# Side-chain replacements in a nanobody against ribosomal protein uL18

Target, bacterial large ribosomal subunit protein uL18: MTNNNEKLLRRKNRVRSKISGTNNRPRLSVFRSNTRLEVQLINDETSKTLLALTDDKSIKKTKTEKATDLGKIFAEKSIKAGYKSIVFDRRGNKYHGRIKAFADSARSSGLIF

Starting nanobody, numbered sequentially along its chain: QVQLQESGGGSVQAGGSLKLSCAASGRTSSLHTMGWFRQAPGQDREFVATILRNGKTNYADSVKGRFTISRDNAKNTGYLQMNSLKPEDTAVYYCAADKYSIIAEGLIYDYWGQGTQVTVSS

In silico complex, binder last:
């Protein structure tokens, strides 16, 4: 098993990359399912969910288009709620596809991260 | 494209009860979240309660155990049963709604009613 150190390092990096949010800069957590994205804004100091949205299943768009729409809406609602600066938590998802579409759209709509 | 109309407000003595209604009209099949907010004179509008389409609820700490939010999806109507009313509950009560599933206490909802007055006298 010539790659045991690489596997251990990957596990160590996952643990080390755990992200925590505060009231001033809450954690934006993204959960991806087969059918939709679910996104939450969390204050880890109080364990309180400040904002949670999911995409609209009735919209006849691709998953990537829905992710882009959700990014815009989430950013707008987050800013209205007073949360412009956040810490992005991909929850182990790679930064591409629907996750990237969501994040790029949220940034373009004014969310800072 | 969605209109909200509150009803059921009025005056009541402390300890009494009122039930508010919020009738939604227009494109109501897209509504996921319904909620209630209130605003006392000289105060900011504050969160009271929300209910999702699946019945999940959330309440402000100040009303837990006294107020119950419910909805009738077939009638596109939300309700707020207010029991054990206190003078501090005196406010204009606003219905709010959104097509997104929202668990938020901020003023981020897309649709709002015009408000109904609730007055609780000591």

Every structure and binding outcome here was predicted from a modelled interface, and none was measured.

## I108L

The starting nanobody was the first reference, meaning the best design so far, from which each mutant was made. Its CDR3 residue I108 lay against target K77, K80 and A81, with a backbone hydrogen bond to K77. The I108L mutant was predicted to bind less strongly and was set aside.

Leucine kept the hydrogen bond and target A81, but traded packing on K77 and K80 for L51. Moving the side chain's branch outward may have spoiled its fit against the target helix.

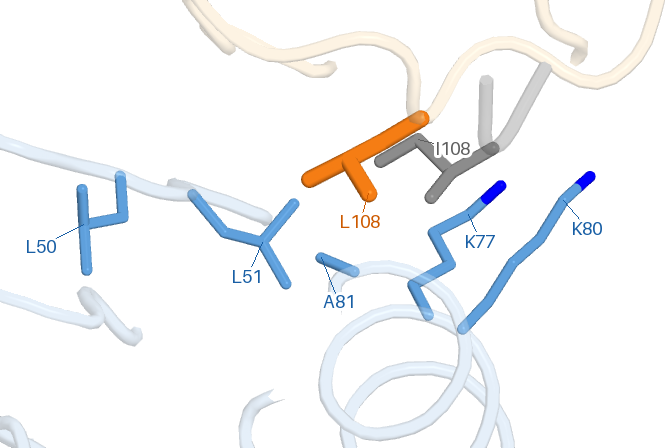
I108L is shown with the old side chain gray, the new one orange, and target L51, K77, K80 and A81 blue. Dashes in these pictures mark polar contacts in a single prediction; the description keeps to bonds found in a majority of the models.

## I102P

Binder I102 rested between target L53, on a strand, and K77, on the helix. Predicted affinity after I102P was greatly reduced.

The mutant could not be placed reliably on the target. Proline restricts the backbone and lacks an amide hydrogen, so it may have distorted this stretch of CDR3.

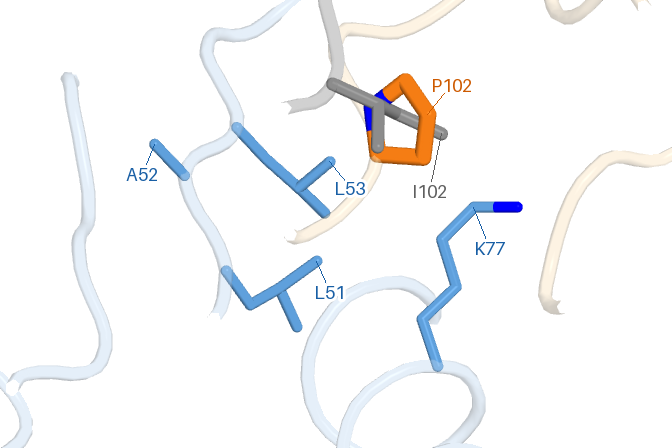
I102P is overlaid on the reference pose beside target L51, A52, L53 and K77.

## N58Y+I102L

Binder N58, in CDR2, had no consistent target contact, while I102 touched target L53 and K77. In the N58Y+I102L mutant, predicted recognition was improved, and this became the reference.

L102 kept both contacts and also reached target L51, whereas Y58 found no regular partner. A better hydrophobic fit for leucine seems the likelier explanation, although neither replacement was tested alone.

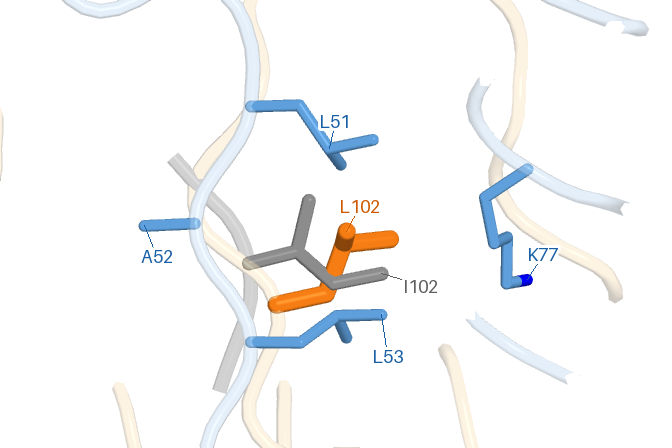
I102L appears with target L51, A52, L53 and K77.

## I103Y+I108V

Binder I103 touched target A52 and shared a backbone hydrogen bond with it, and I108 lay on target K77, K80 and A81. With I103Y+I108V built in, the target was expected to find the nanobody a tighter partner. Both replacements joined the reference.

Y103 preserved the interactions with target A52 and extended to T49, while the smaller V108 did everything isoleucine had done. The ring may have covered more of the strand while valine retained a useful β-branched shape, but their contributions were not separated.

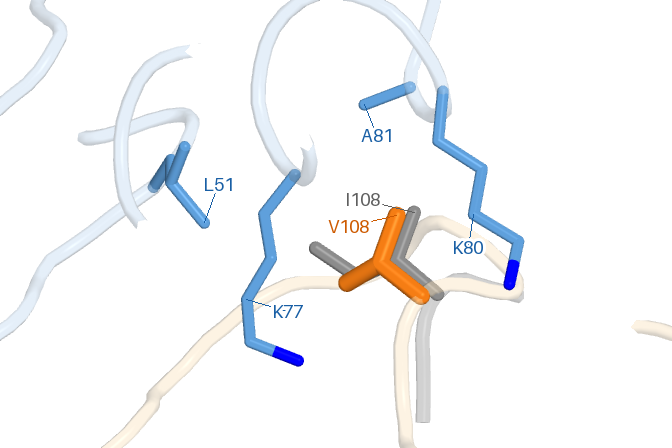
I108V is drawn among target L51, K77, K80 and A81.

## A104V+L107A

Binder A104 only grazed target L50 and L51, as L107 did target K80. The A104V+L107A mutant was predicted to bind far less strongly.

V104 settled against target L51, A107 had no lasting contact, and the backbone hydrogen bond between binder S101 and target T54 disappeared. Extra bulk at 104, or lost support at 107, may have shifted the loop along the strand.

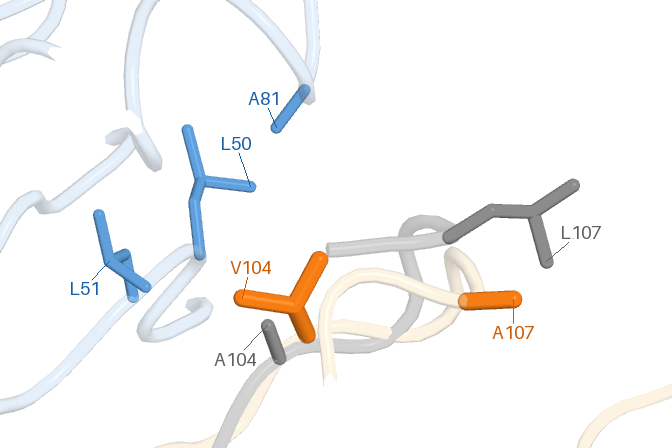
A104V+L107A is shown near target L50, L51 and A81.

## Y100P

The ring of binder Y100 lay on target L53 and I73. After Y100P, computed affinity was sharply reduced.

No dependable binding arrangement emerged. Proline removed the ring and constrained the backbone beside binder S101, and either effect could have unsettled the interface.

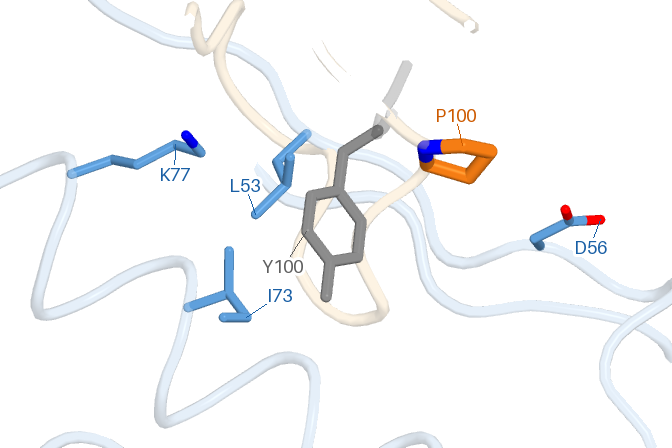
Y100P is superimposed on the reference pose with target L53, D56, I73 and K77.

## Y100I+D110E

Binder Y100 covered target L53 and I73, and D110 formed a salt bridge with target K77. In the Y100I+D110E mutant, modelled recognition was about equal to that of the reference, which was retained.

I100 touched the same two residues, suggesting that this site could accept a non-aromatic hydrophobic group. E110 only brushed target K77, and binder L102 lost its packing there. The contacts do not explain why these losses cost so little.

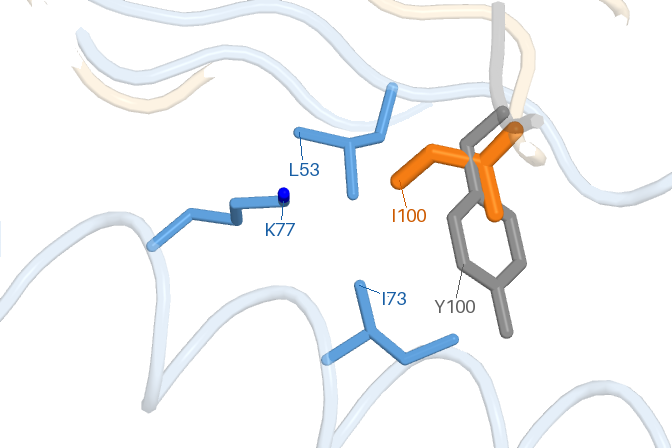
Y100I appears beside target L53, I73 and K77.

## L102Y+Y103H

Binder L102 touched target L53 and K77, while Y103 covered target T49 and A52 and bonded to the A52 backbone. Given L102Y+Y103H, the nanobody was predicted to be a much looser partner.

Y102 kept leucine's contacts, but H103 scarcely reached target A52. Binder H32 and S101 lost their hydrogen bonds to target D56 and T54, respectively, and Y100 left target L53. A bulkier 102 or a more polar 103 may have displaced the whole loop.

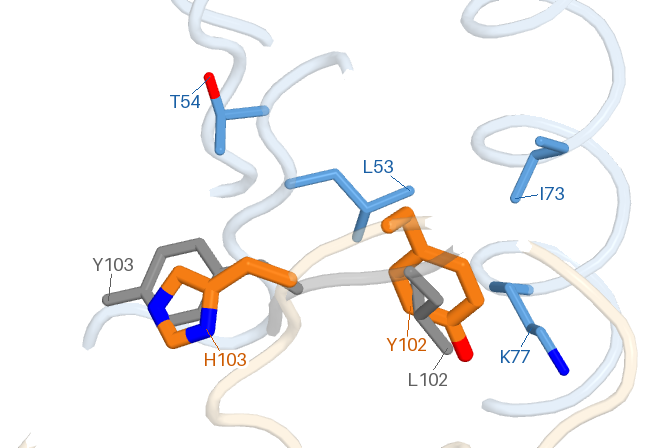
L102Y+Y103H is shown with target L53, T54, I73 and K77, with the reference laid onto the mutant's pose.

## H32N

In CDR1, H32 leaned on target D56 and hydrogen-bonded to it. The H32N mutant was expected to bind about as strongly as the reference and was not adopted.

Asparagine kept the hydrogen bond without the packing, which suggests that the histidine ring itself added little.

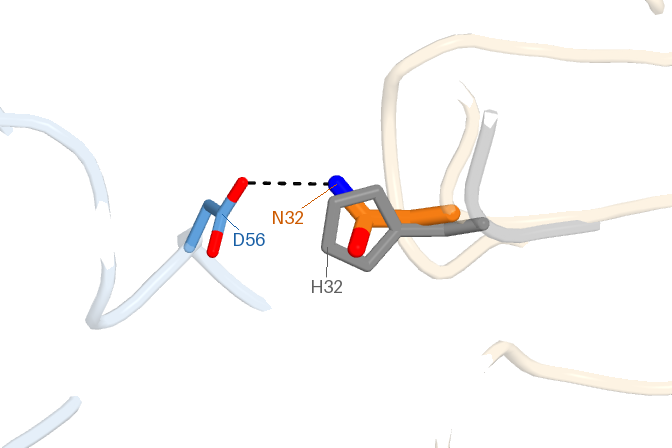
H32N is drawn next to target D56.

## D98A

Binder D98 formed a salt bridge with target K77. Predicted affinity after D98A was reduced.

Alanine made no persistent contact. Since this was a lone replacement, the missing charge pair is the likely cause, and binder D110 apparently could not cover for it.

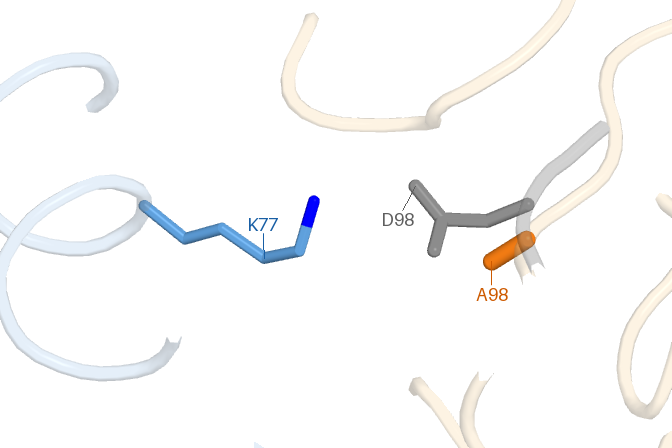
D98A is shown with target K77.

## L102D+Y103I

Binder L102 sat against target L53 and K77, and Y103 against target T49 and A52. In the L102D+Y103I mutant, predicted recognition was far poorer than in the reference.

The modelled complex was too uncertain to interpret. Isoleucine had been tolerated at 103 earlier, so suspicion falls on aspartate: burying a charge beside target L53 would be costly, even with K77 nearby.

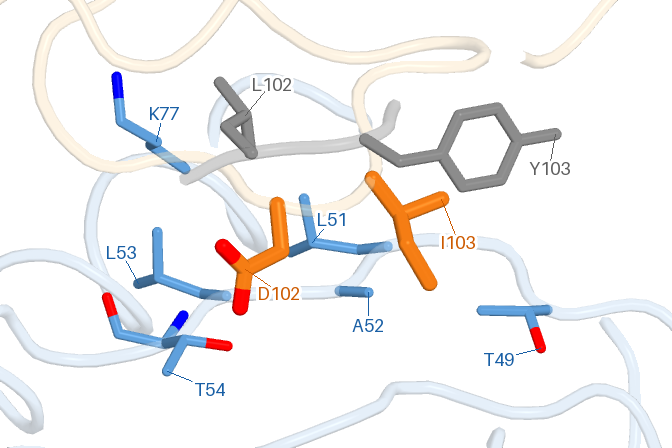
L102D+Y103I is overlaid on the reference pose near target T49, A52, L53 and K77.

## G106A

Binder G106 had no stable contact with the target. With G106A introduced, the target was expected to find the nanobody a tighter partner, and the mutant became the reference.

The new methyl group met target A81, and binder Y100 gained packing on target L70. Alanine probably filled a small gap against the helix and may also have steadied a flexible part of the loop.

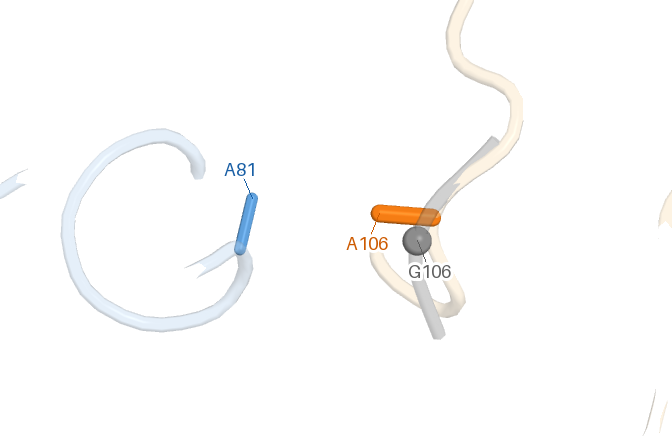
G106A appears beside target A81.

## Y100R+V108G

Binder Y100 now touched target L53, L70 and I73, while V108 lay on target K77, K80 and A81. The Y100R+V108G mutant was predicted to bind much less strongly.

Its position on the target was unresolved. Placing a charge on one hydrophobic patch while removing the side chain from another plausibly weakened two anchors, though their shares are unknown.

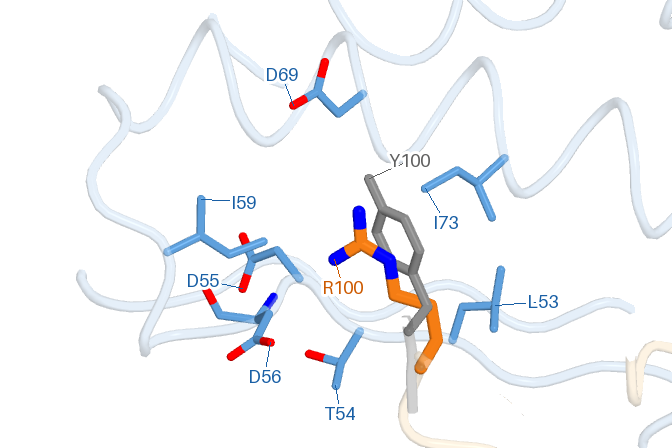
Y100R is drawn with target residues including L53, D56, D69 and I73.

## R53F+D98Q

Binder R53, in CDR2, had no regular target partner, whereas D98 paired with target K77. After R53F+D98Q, computed affinity was reduced.

F53 likewise stayed unengaged, and neutral Q98 only skimmed target K77, although binder L102 picked up target L51. Together with D98A, this points to a need for negative charge at 98.

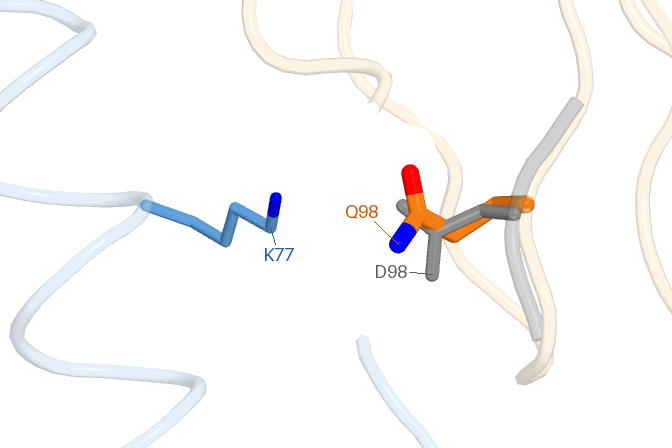
D98Q is shown next to target K77.

## L102I+Y103R

Binder L102 contacted target L53 and K77, and Y103 spanned target T49 and A52. In the L102I+Y103R mutant, modelled recognition was poorer than in the reference.

I102 touched target L51, L53 and K77. R103 kept target T49 and the backbone bond to A52, but no longer packed against A52. Losing the ring, returning to isoleucine, or both could have been responsible. Reaching target L51 evidently did not guarantee a gain.

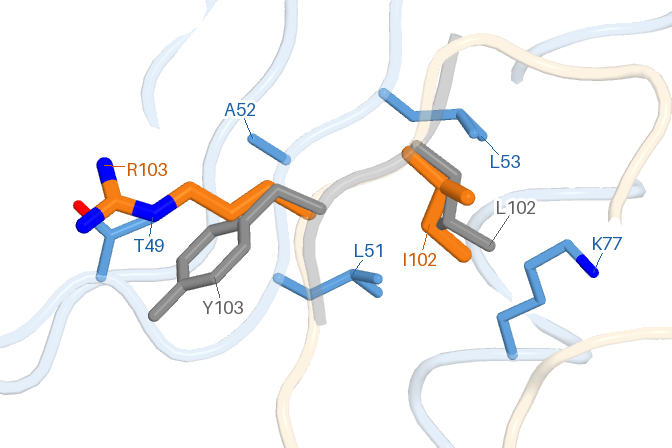
L102I+Y103R appears among target T49, L51, A52, L53 and K77.

## S30K+V108A

Binder S30, in CDR1, made no sustained contact, while V108 nestled against target K77, K80 and A81. With S30K+V108A, the nanobody was predicted to be a far looser partner.

K30 found no partner, and A108 retained only its backbone bond to target K77. Binder E105 reached target A81, but Y100 left target L70, and S101 and Y103 lost their backbone bonds to the strand. Valine may therefore have helped position the entire loop, although an effect of S30K cannot be excluded.

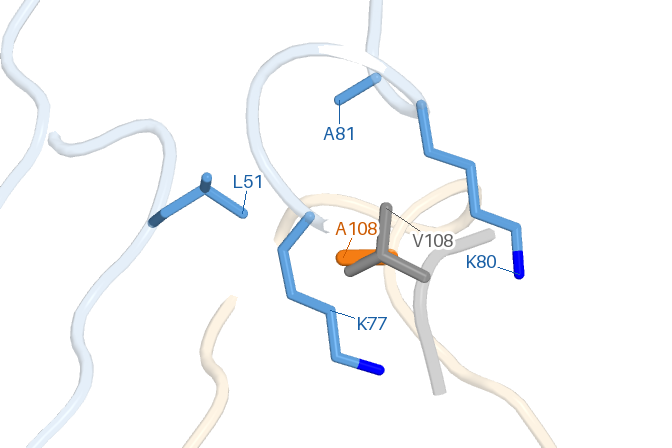
V108A is drawn with target L51, K77, K80 and A81.

## L102G

Binder L102 bridged target L53 and K77. The L102G mutant was expected to bind far less strongly.

Glycine made only glancing contact with target A52 and L53, and binder Y100 also came away from L53. This single replacement suggests that leucine both filled the space between strand and helix and supported the packing nearby.

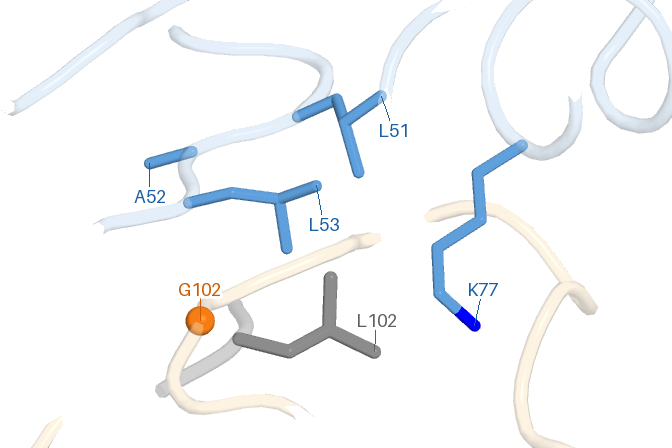
L102G is shown beside target L51, A52, L53 and K77.

## Y103F+L107N

Binder Y103 lay on target T49 and A52 and bonded to the A52 backbone, while L107 just brushed target K80. Predicted affinity after Y103F+L107N was greatly reduced.

N107 hydrogen-bonded to the backbone of target K80, but F103 merely grazed target L50 and A52. Binder S101 lost its bond to target T54, and A106 left target A81. The tyrosine hydroxyl may have mattered, or L107 may have shaped the loop, since both mutants that replaced it lost the S101 bond.

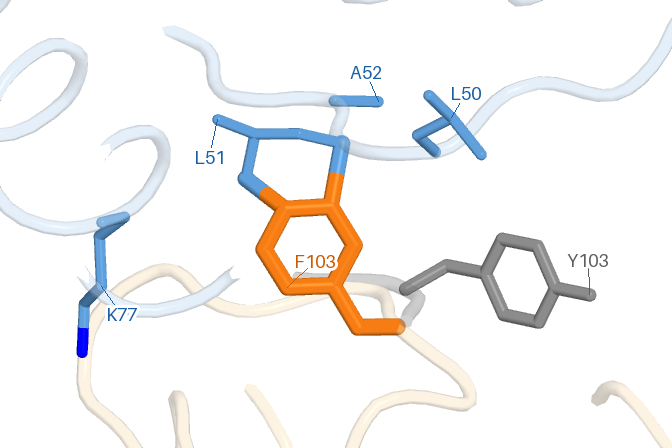
Y103F appears with target L50, L51, A52 and K77, with the reference superimposed on the mutant's pose.

## Y100D+L102Y

Binder Y100 covered target L53, L70 and I73, and L102 touched target L53 and K77. In the Y100D+L102Y mutant, computed recognition was much poorer than in the reference.

D100 touched target I73 and formed a salt bridge with K77, while Y102 lay on target L51, L53 and K77. The backbone bond of binder V108 moved from target K77 to K80, D110 gained a salt bridge with target K80, and S101 lost target T54. The loop seems to have slipped, with new charge pairs failing to repay the lost hydrophobic cover and strand pairing.

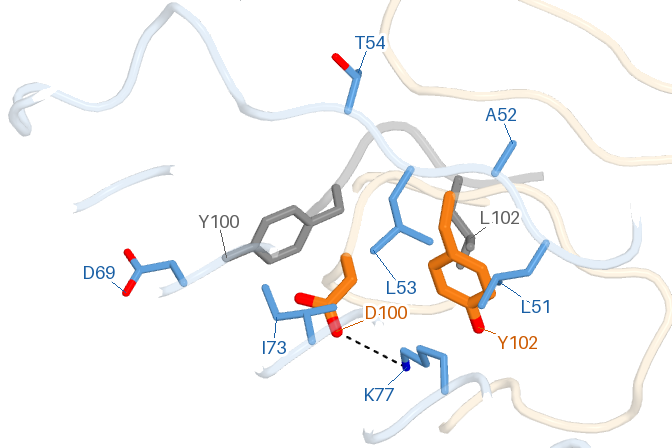
Y100D+L102Y is drawn among target L51, L53, T54, I73 and K77.

## The resulting design and what uL18 wants

The best design carried N58Y+I102L+I103Y+G106A+I108V and was predicted to bind far more strongly than the starting nanobody.

Final sequence: QVQLQESGGGSVQAGGSLKLSCAASGRTSSLHTMGWFRQAPGQDREFVATILRNGKTYYADSVKGRFTISRDNAKNTGYLQMNSLKPEDTAVYYCAADKYSLYAEALVYDYWGQGTQVTVSS

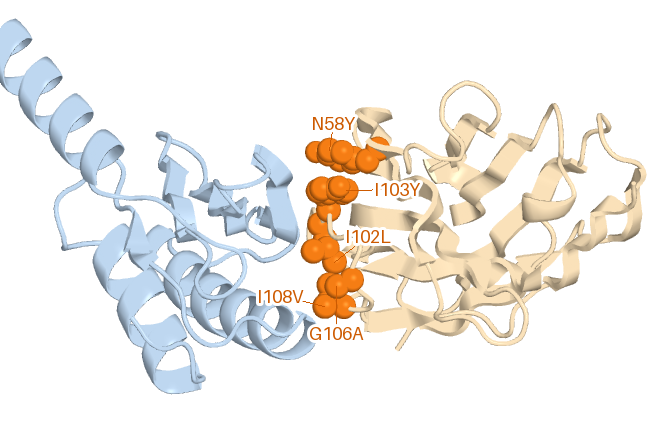
The whole final complex shows the target in pale blue and the binder in pale orange, with side chains that differ from the start as orange spheres.

The confidently modelled interface was carried by CDR3. The predictions favored a loop paired with the target strand through backbone hydrogen bonds, from binder S101 to target T54 and from Y103 to target A52. Around these they favored a large hydrophobic residue at binder 100 over target L53, L70 and I73, leucine at 102 between strand and helix, and tyrosine at 103 over target T49 and A52. Along the helix they preferred alanine at binder 106 against target A81, a β-branched residue at 108, and aspartate at 98 paired with target K77. Binder positions 32 and 110 appeared to tolerate conservative replacements.

The predictions disfavored proline at binder 100 or 102, glycine at 102, and loss of the charge at 98. With less certainty, because the replacements came in pairs, they also disfavored charge at 100, 102 or 103, tyrosine at 102, anything smaller than valine at 108, and changes to A104 or L107. Above all, they favored preserving the strand pairing, since every mutant seen to lose the S101 bond was predicted to bind much more weakly, whatever contacts it gained.